User: The target is small ribosomal subunit protein bS20 from Kosmotoga olearia: MPNIKSAAKRVRQNKVRRLRNKSVRTRFRNVTKQLLKAIEINEEPEKVNELLRLSYSVLDKAAKKGVIHKRQASRRKSRLTAKVKAYLEARSAGSAQS

The starting design is a 67-residue minibinder: ESLYEEAKKMKDLSPALQEIIGIFFAFDIVLDSGATTEEEQEAAEEEAERLAEEAVAEAKRRLEESQ

Predicted complex (target, then binder):
């Protein structure tokens, strides 16, 4: 009958992780909204890169807090960088006259 | 509200923006999953990426239908 003890331990661990996840999620959502808005209104590339760097900080802090594993943080940074970089290149090629 | 809902307010989603939204959407799902181990987080991320890709594809289909 270990299920009750295991379930209680799991509920408590999930509660702690949910609190950490909530804080990280709130920060991540705020950065995400800013980055998406900057891309939508074609903000200066320097501003877009600044927001990208801010997202790196959020992901790195999430990994340090144990909210996500280090590999997941690195994977997200790599994918996000690639997509933002592709956006900036496509933007420059398509709107070089403006 | 979800990042996907915020993105749907963006009337003209570029392909790059759609992919960036998918990355954020997948991350949000992983955070909500409650995954505790690296293996669980990797599995949750793979599933979240599939769901995000399906959600983006579904949104594109709906946009085409409304045109």
């Amino acid at each position: 009958m270990p299920n009750i003890k295991s379930a209680a331990k799991r509920v408590r661990q999930n509660k702690v992780r949910r609190l950490r996840n909530k804080s990280v999620r709130t920060r991540f959502r705020n950065v995400t909204k800013q980055l998406l808005k900057a891309i939508e209104i074609n903000e200066e590339p320097e501003k877009v890169n600044e927001l990208l760097r801010l997202s790196y900080s959020v992901l790195d802090k999430a990994a340090k807090k144990g909210v996500i594993h280090k590999r997941q943080a690195s994977r997200r940074k790599s994918r996000l960088t690639a997509k933002v970089k592709a956006y900036l290149e496509a933007r420059s090629a398509g709107s070089a006259q403006s | 509200e979800s990042l996907y809902e915020e993105a749907k307010k963006m009337k003209d989603l570029s392909p790059a923006l759609q992919e960036i939204i998918g990355i954020f959407f997948a991350f949000d799902i992983v955070l909500d999953s409650g995954a505790t181990t690296e293996e669980e987080q990797e599995a949750a991320e793979e599933e979240a990426e599939r769901l995000a890709e399906e959600a983006v594809a579904e949104a594109k289909r709906r946009l085409e239908e409304s045109q």

Where does it sit on the target?

Reply: The binder's second helix lays Leu17, Ile20, Phe24 and Phe27 against a hydrophobic surface that includes target Phe28, Leu36, Ile68 and Leu80. Its acidic residues pair with the surrounding target Arg25, Arg29, Arg75, Arg76, Arg79 and Lys83. All structures and binding effects here are computed, not measured.

User: Is the binder's Thr36Tyr variant likely to gain or lose affinity?

Reply: Likely to lose affinity. Binder Thr36 sits in a loop against target Arg17. The much larger tyrosine may fit poorly there, but the variant cannot be placed reliably, so that is a guess. The starting design remains the current lead.

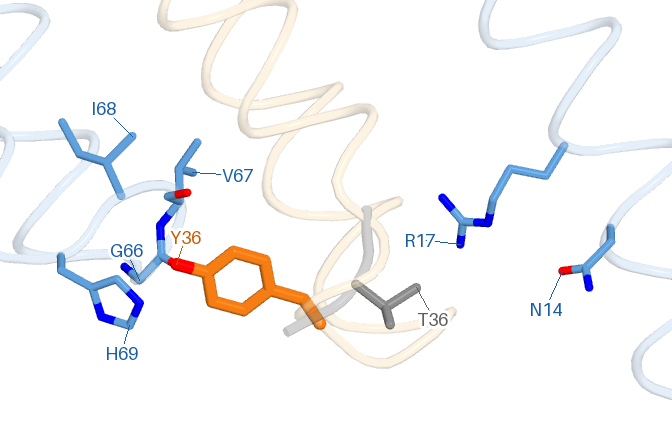
Thr36Tyr is shown with the old side chain in gray, the new one in orange, and target residues including Asn14, Arg17 and His69 in blue. Only one of the repeated predictions is pictured each time, with dashes for its possible hydrogen bonds; the text goes by what most predictions agree on, which may be fewer bonds.

User: Up, down or flat: how does Glu19Gln affect binding?

Reply: Flat, by prediction. Glu19, on the binder's second helix, forms a salt bridge with target Lys83. Neutral glutamine still lies against that lysine and hydrogen-bonds to it, which may make up for the missing charge. The substitution is not kept.

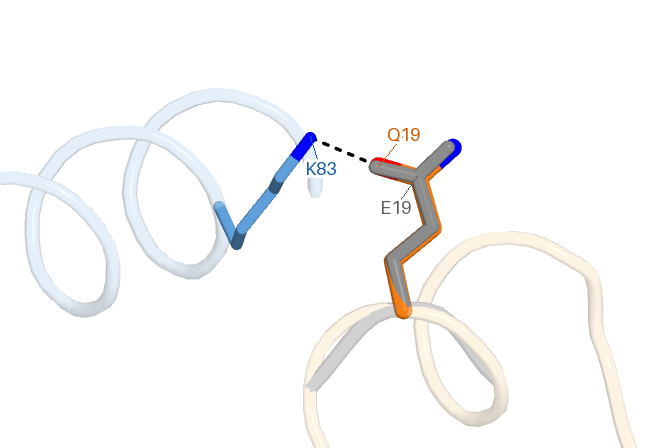
Glu19Gln is shown beside target Lys83.

User: How would you describe the impact of Ala16Leu with Phe24Asn?

Reply: Negligible, most likely. On the second helix, binder Ala16 touches target Tyr87, while binder Phe24 meets target Phe28, Thr32, Leu35, Leu36 and Leu80. A small polar residue would ordinarily suit that patch poorly, and without a dependable structure the result goes unexplained. The current lead stays.

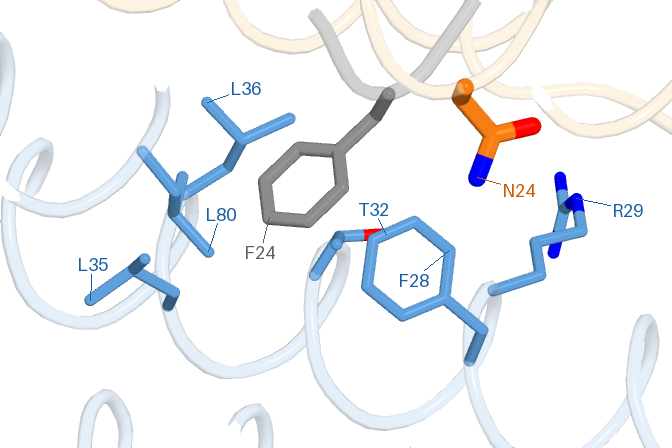
Phe24Asn is shown among target residues including Phe28, Thr32, Leu36 and Leu80.

User: True or false: Met10Asn with Glu49Trp makes a weaker binder.

Reply: True, it is predicted to weaken. The binder's loop residue Met10 rests on target Leu36 and Glu40, and its third-helix Glu49 pairs with target Arg75, Arg76 and Arg79. The new arrangement is uncertain. Losing either a hydrophobic contact or the charge facing those arginines could be responsible, and both substitutions are dropped.

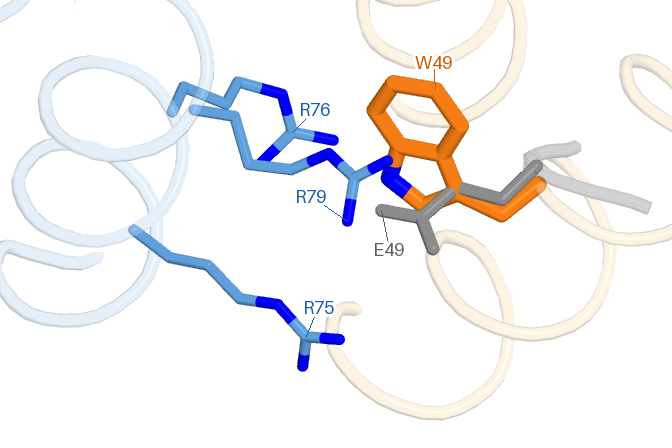
Glu49Trp is shown with target Arg75, Arg76 and Arg79.

User: Would you expect Thr36Val to gain or lose affinity?

Reply: Likely to lose a little, so it is set aside. Valine is about the size of the threonine beside target Arg17 but lacks its hydroxyl. Together with the tyrosine result, this hints that the binder's loop disfavors more hydrophobic side chains, though no trustworthy pose supports the idea.

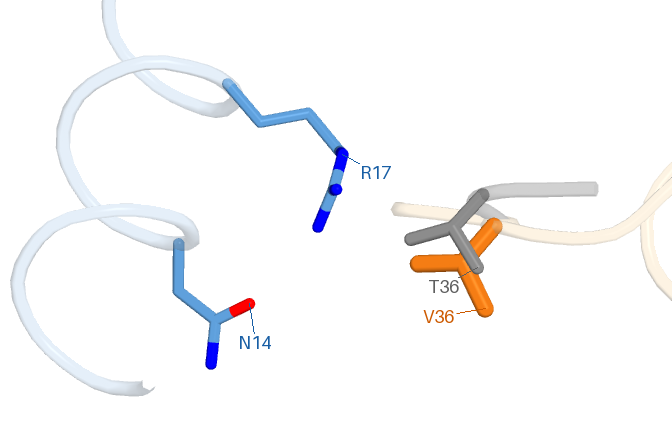
Thr36Val is shown near target Asn14 and Arg17.

User: Does binding go up, go down or stay flat with Ile23Tyr?

Reply: It is computed to stay flat. Ile23, on the binder's second helix, touches target Arg79 and Lys83. Tyrosine keeps both, reaches target Leu80 and Arg76, and hydrogen-bonds to the latter's backbone. Elsewhere, the binder's N-terminus gains polar contacts while its Asp28 loses a salt bridge to target Arg29. The added contacts bring no clear benefit, and isoleucine stays.

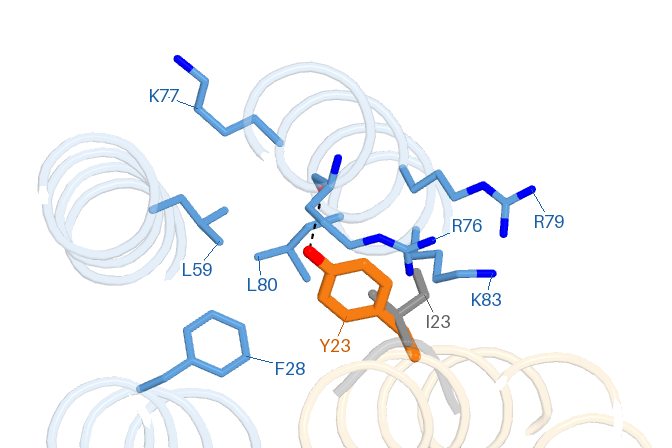
Ile23Tyr is shown with target residues including Arg76, Arg79, Leu80 and Lys83.

User: What is the impact of Phe24Asn with Ala26Glu?

Reply: Negative, most likely, and neither is kept. Binder Phe24 again gives up its hydrophobic ring, while binder Ala26, which only grazes target Arg76, becomes charged. The earlier variant containing Phe24Asn holds level, so suspicion falls on the glutamate or the combination. However, that variant also carries Ala16Leu, and neither has a reliable structure.

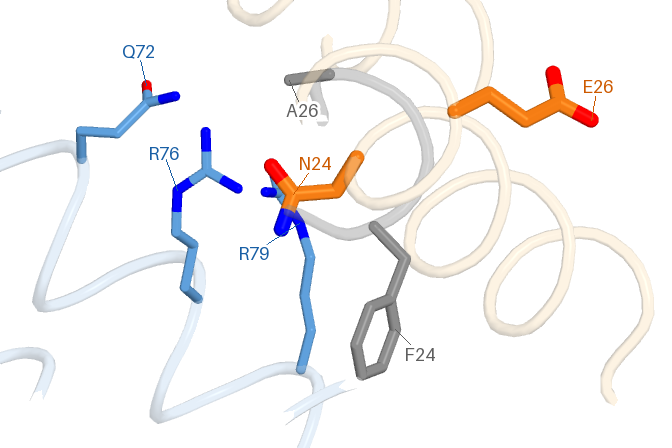
Phe24Asn and Ala26Glu are shown with target Gln72, Arg76 and Arg79, with the old binder overlaid on the new pose.

User: True or false: Glu38Thr weakens binding.

Reply: False; predicted binding barely shifts. On the binder's third helix, Glu38 touches target His69 and forms a salt bridge with target Arg71. Threonine keeps only the histidine contact, suggesting that the bridge matters little or that small adjustments elsewhere offset it. The current lead is unchanged.

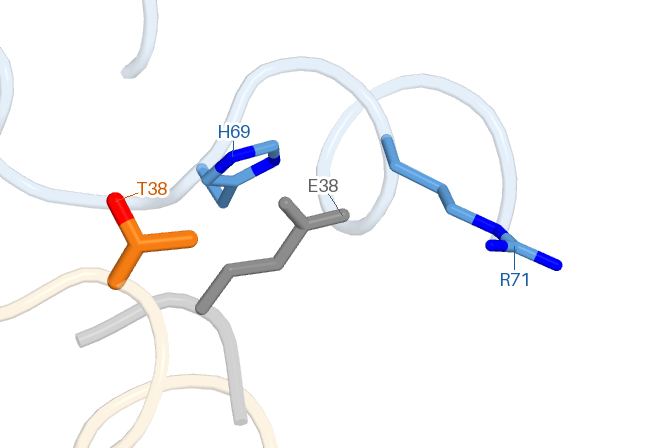
Glu38Thr is shown with target His69 and Arg71.

User: Is Ile20His with Glu45Asn likely to gain or lose affinity?

Reply: Likely to lose it. Binder Ile20 nestles against target Leu36, Lys83 and Val84, and binder Glu45, on the third helix, pairs with target Arg75 and Arg76. Where the replacements settle is unclear. Polarity in a hydrophobic patch and loss of charge are both plausible causes, and neither substitution is retained.

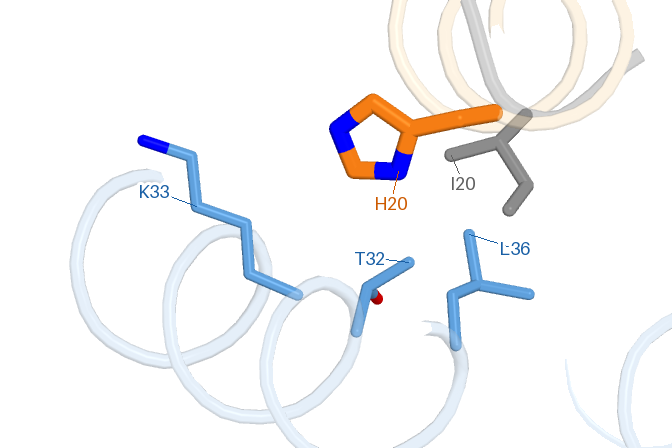
Ile20His is shown with target Thr32, Lys33 and Leu36, with the old binder overlaid on the new pose.

User: Up, down or flat for Leu17Tyr with Ala26Trp?

Reply: Up, by prediction. Binder Leu17 touches target Leu36 and Ile39, and tyrosine keeps only the first. Where binder Ala26 hardly reaches target Arg76, tryptophan lies against target Ile68, Gln72 and Arg76. The binder also shifts, and its Glu19 gains a salt bridge to target Arg79. A broad ring filling unused space is an appealing explanation, but neither substitution is tested alone. This variant becomes the current lead.

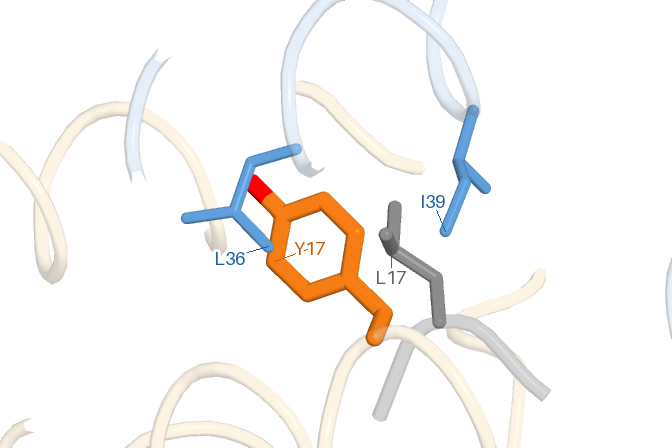
Leu17Tyr is shown with target Leu36 and Ile39.

User: How would you describe adding Gln41Thr and Glu45Gln to that lead?

Reply: Negligible in effect, most likely. In the shifted pose, the binder's third-helix Gln41 hydrogen-bonds to the backbone of target Val67 and His69, whereas the shorter threonine just touches target Ile68. Binder position 45 trades salt bridges with target Arg75, Arg76 and Arg79 for packing around target His69 and a hydrogen bond to its backbone. These changes, with others elsewhere, may cancel out. Neither substitution is carried forward.

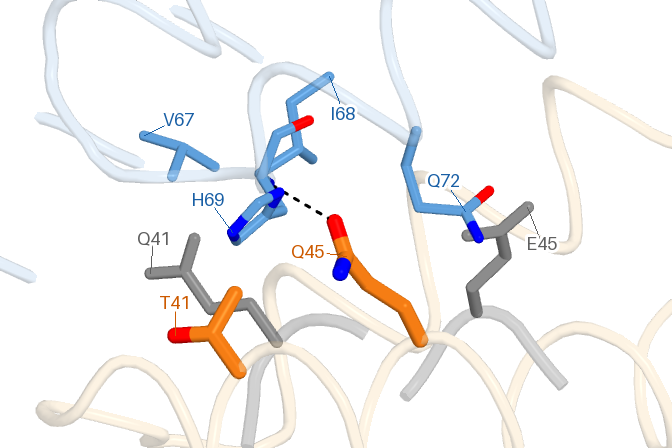
Gln41Thr and Glu45Gln are shown with target Val67, Ile68, His69 and Gln72, with the old binder overlaid on the new pose.

User: True or false: Phe27Met with Thr36Glu makes a weaker binder.

Reply: False, it is predicted to bind more strongly. Binder Phe27 contacts target Val24, Phe28, Leu59, Ala62 and Ile68. Methionine keeps only Phe28 and Ile68 of these, but its flexible chain may fit more easily. In the binder's loop, Thr36 now skims target His69, while glutamate lies at the edge of target Asn14 and Arg17, where negative charge may suit the basic surroundings. Binder Glu45 also gains hydrogen bonds to target His69. The credit cannot be divided, and both substitutions join the current lead.

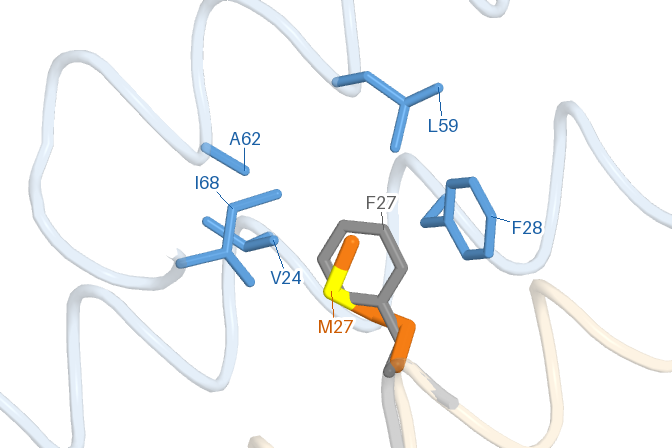
Phe27Met is shown with target Val24, Phe28, Leu59, Ala62 and Ile68.

User: Is Phe24Ile likely to gain or lose affinity?

Reply: Likely to gain affinity. In the current lead, binder Phe24 touches target Phe28, Arg29 and Thr32. Isoleucine exchanges the arginine contact for one with target Leu36, and binder Tyr17 now reaches target Ile39. A compact side chain that is still hydrophobic seems to seat the helix better. The substitution is kept.

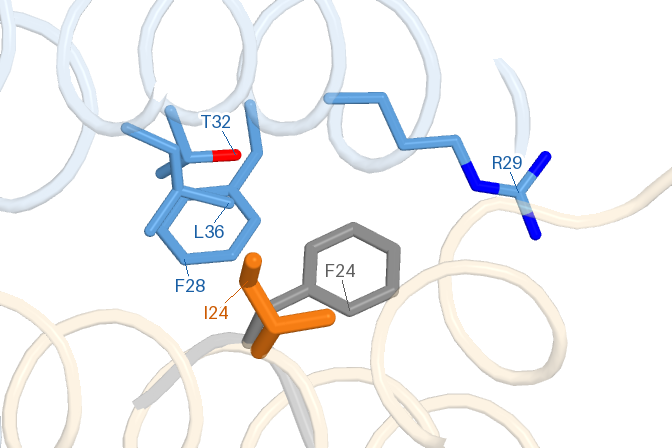
Phe24Ile is shown with target Phe28, Arg29, Thr32 and Leu36.

User: Up, down or flat: what does Met27Val with Leu31Trp do?

Reply: Down, according to the prediction. At binder position 27, the shorter valine keeps target Phe28 but loses target Ile68. Farther along the second helix, tryptophan adds contacts with target Val24 and Ala62, but the backbone hydrogen bond from binder Leu31 to target Asn21 disappears. Binder Ile24 also loses touch with target Phe28. Either substitution could be disturbing the fit, and both are dropped.

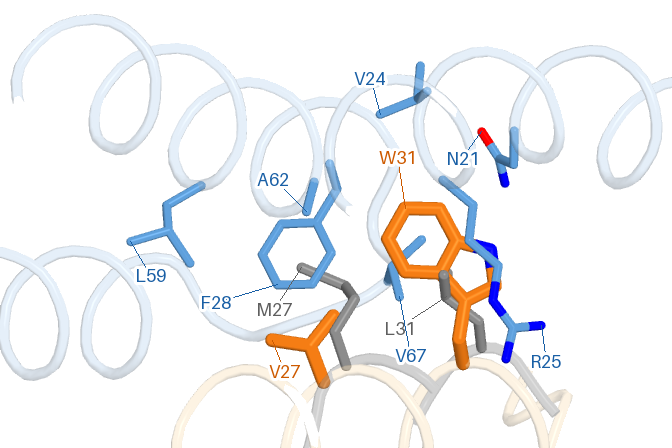
Met27Val and Leu31Trp are shown with target residues including Asn21, Val24, Phe28 and Ala62.

User: Which design comes out best overall?

Reply: The one carrying Leu17Tyr, Phe24Ile, Ala26Trp, Phe27Met and Thr36Glu: ESLYEEAKKMKDLSPAYQEIIGIIFWMDIVLDSGAETEEEQEAAEEEAERLAEEAVAEAKRRLEESQ

It is predicted to be far better than the start, with moderate confidence in the modelled interface.

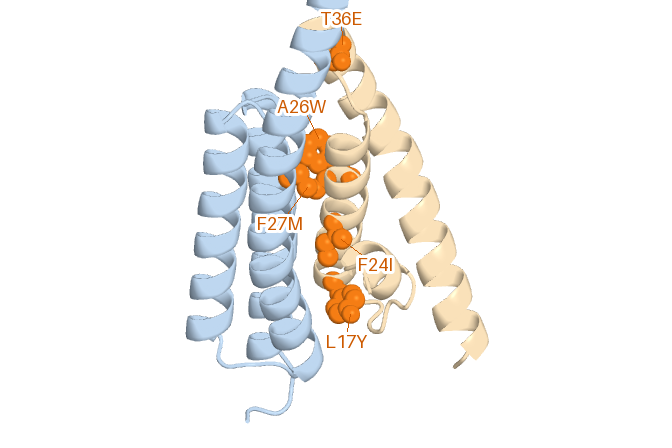
The final complex is shown with the target in pale blue, the binder in pale orange and the substituted side chains as orange spheres.

User: What does this target want from a binder?

Reply: The predictions favor a well-fitted hydrophobic face on the second helix. Binder Ile20, Ile23, Ile24 and Met27 together cover target Phe28, Thr32, Leu36, Ile68 and Leu80. Isoleucine over phenylalanine at binder position 24 is the only gain traced to one substitution. The flanking aromatics, binder Tyr17 and Trp26, are favored as a pair, as are Met27 and Glu36.

Around that face, the favored design meets a basic target with acidic side chains. Binder Asp28 and Asp32 pair with target Arg25, binder Glu19 with target Arg79 and Lys83, and binder Glu49 with target Arg75, Arg76 and Arg79. In the final model, binder Glu36 also reaches target Arg10. Not every charge appears essential, since some variants neutralizing binder Glu19, Glu38 or Glu45 hold level.

The predictions argue against tyrosine and, mildly, valine at binder position 36. They also disfavor Met10Asn with Glu49Trp, Ile20His with Glu45Asn, Phe24Asn with Ala26Glu, and Met27Val with Leu31Trp, though only as pairs. Overall, they favor a snug nonpolar center with a polar, largely acidic rim, and extra bulk only where it fits.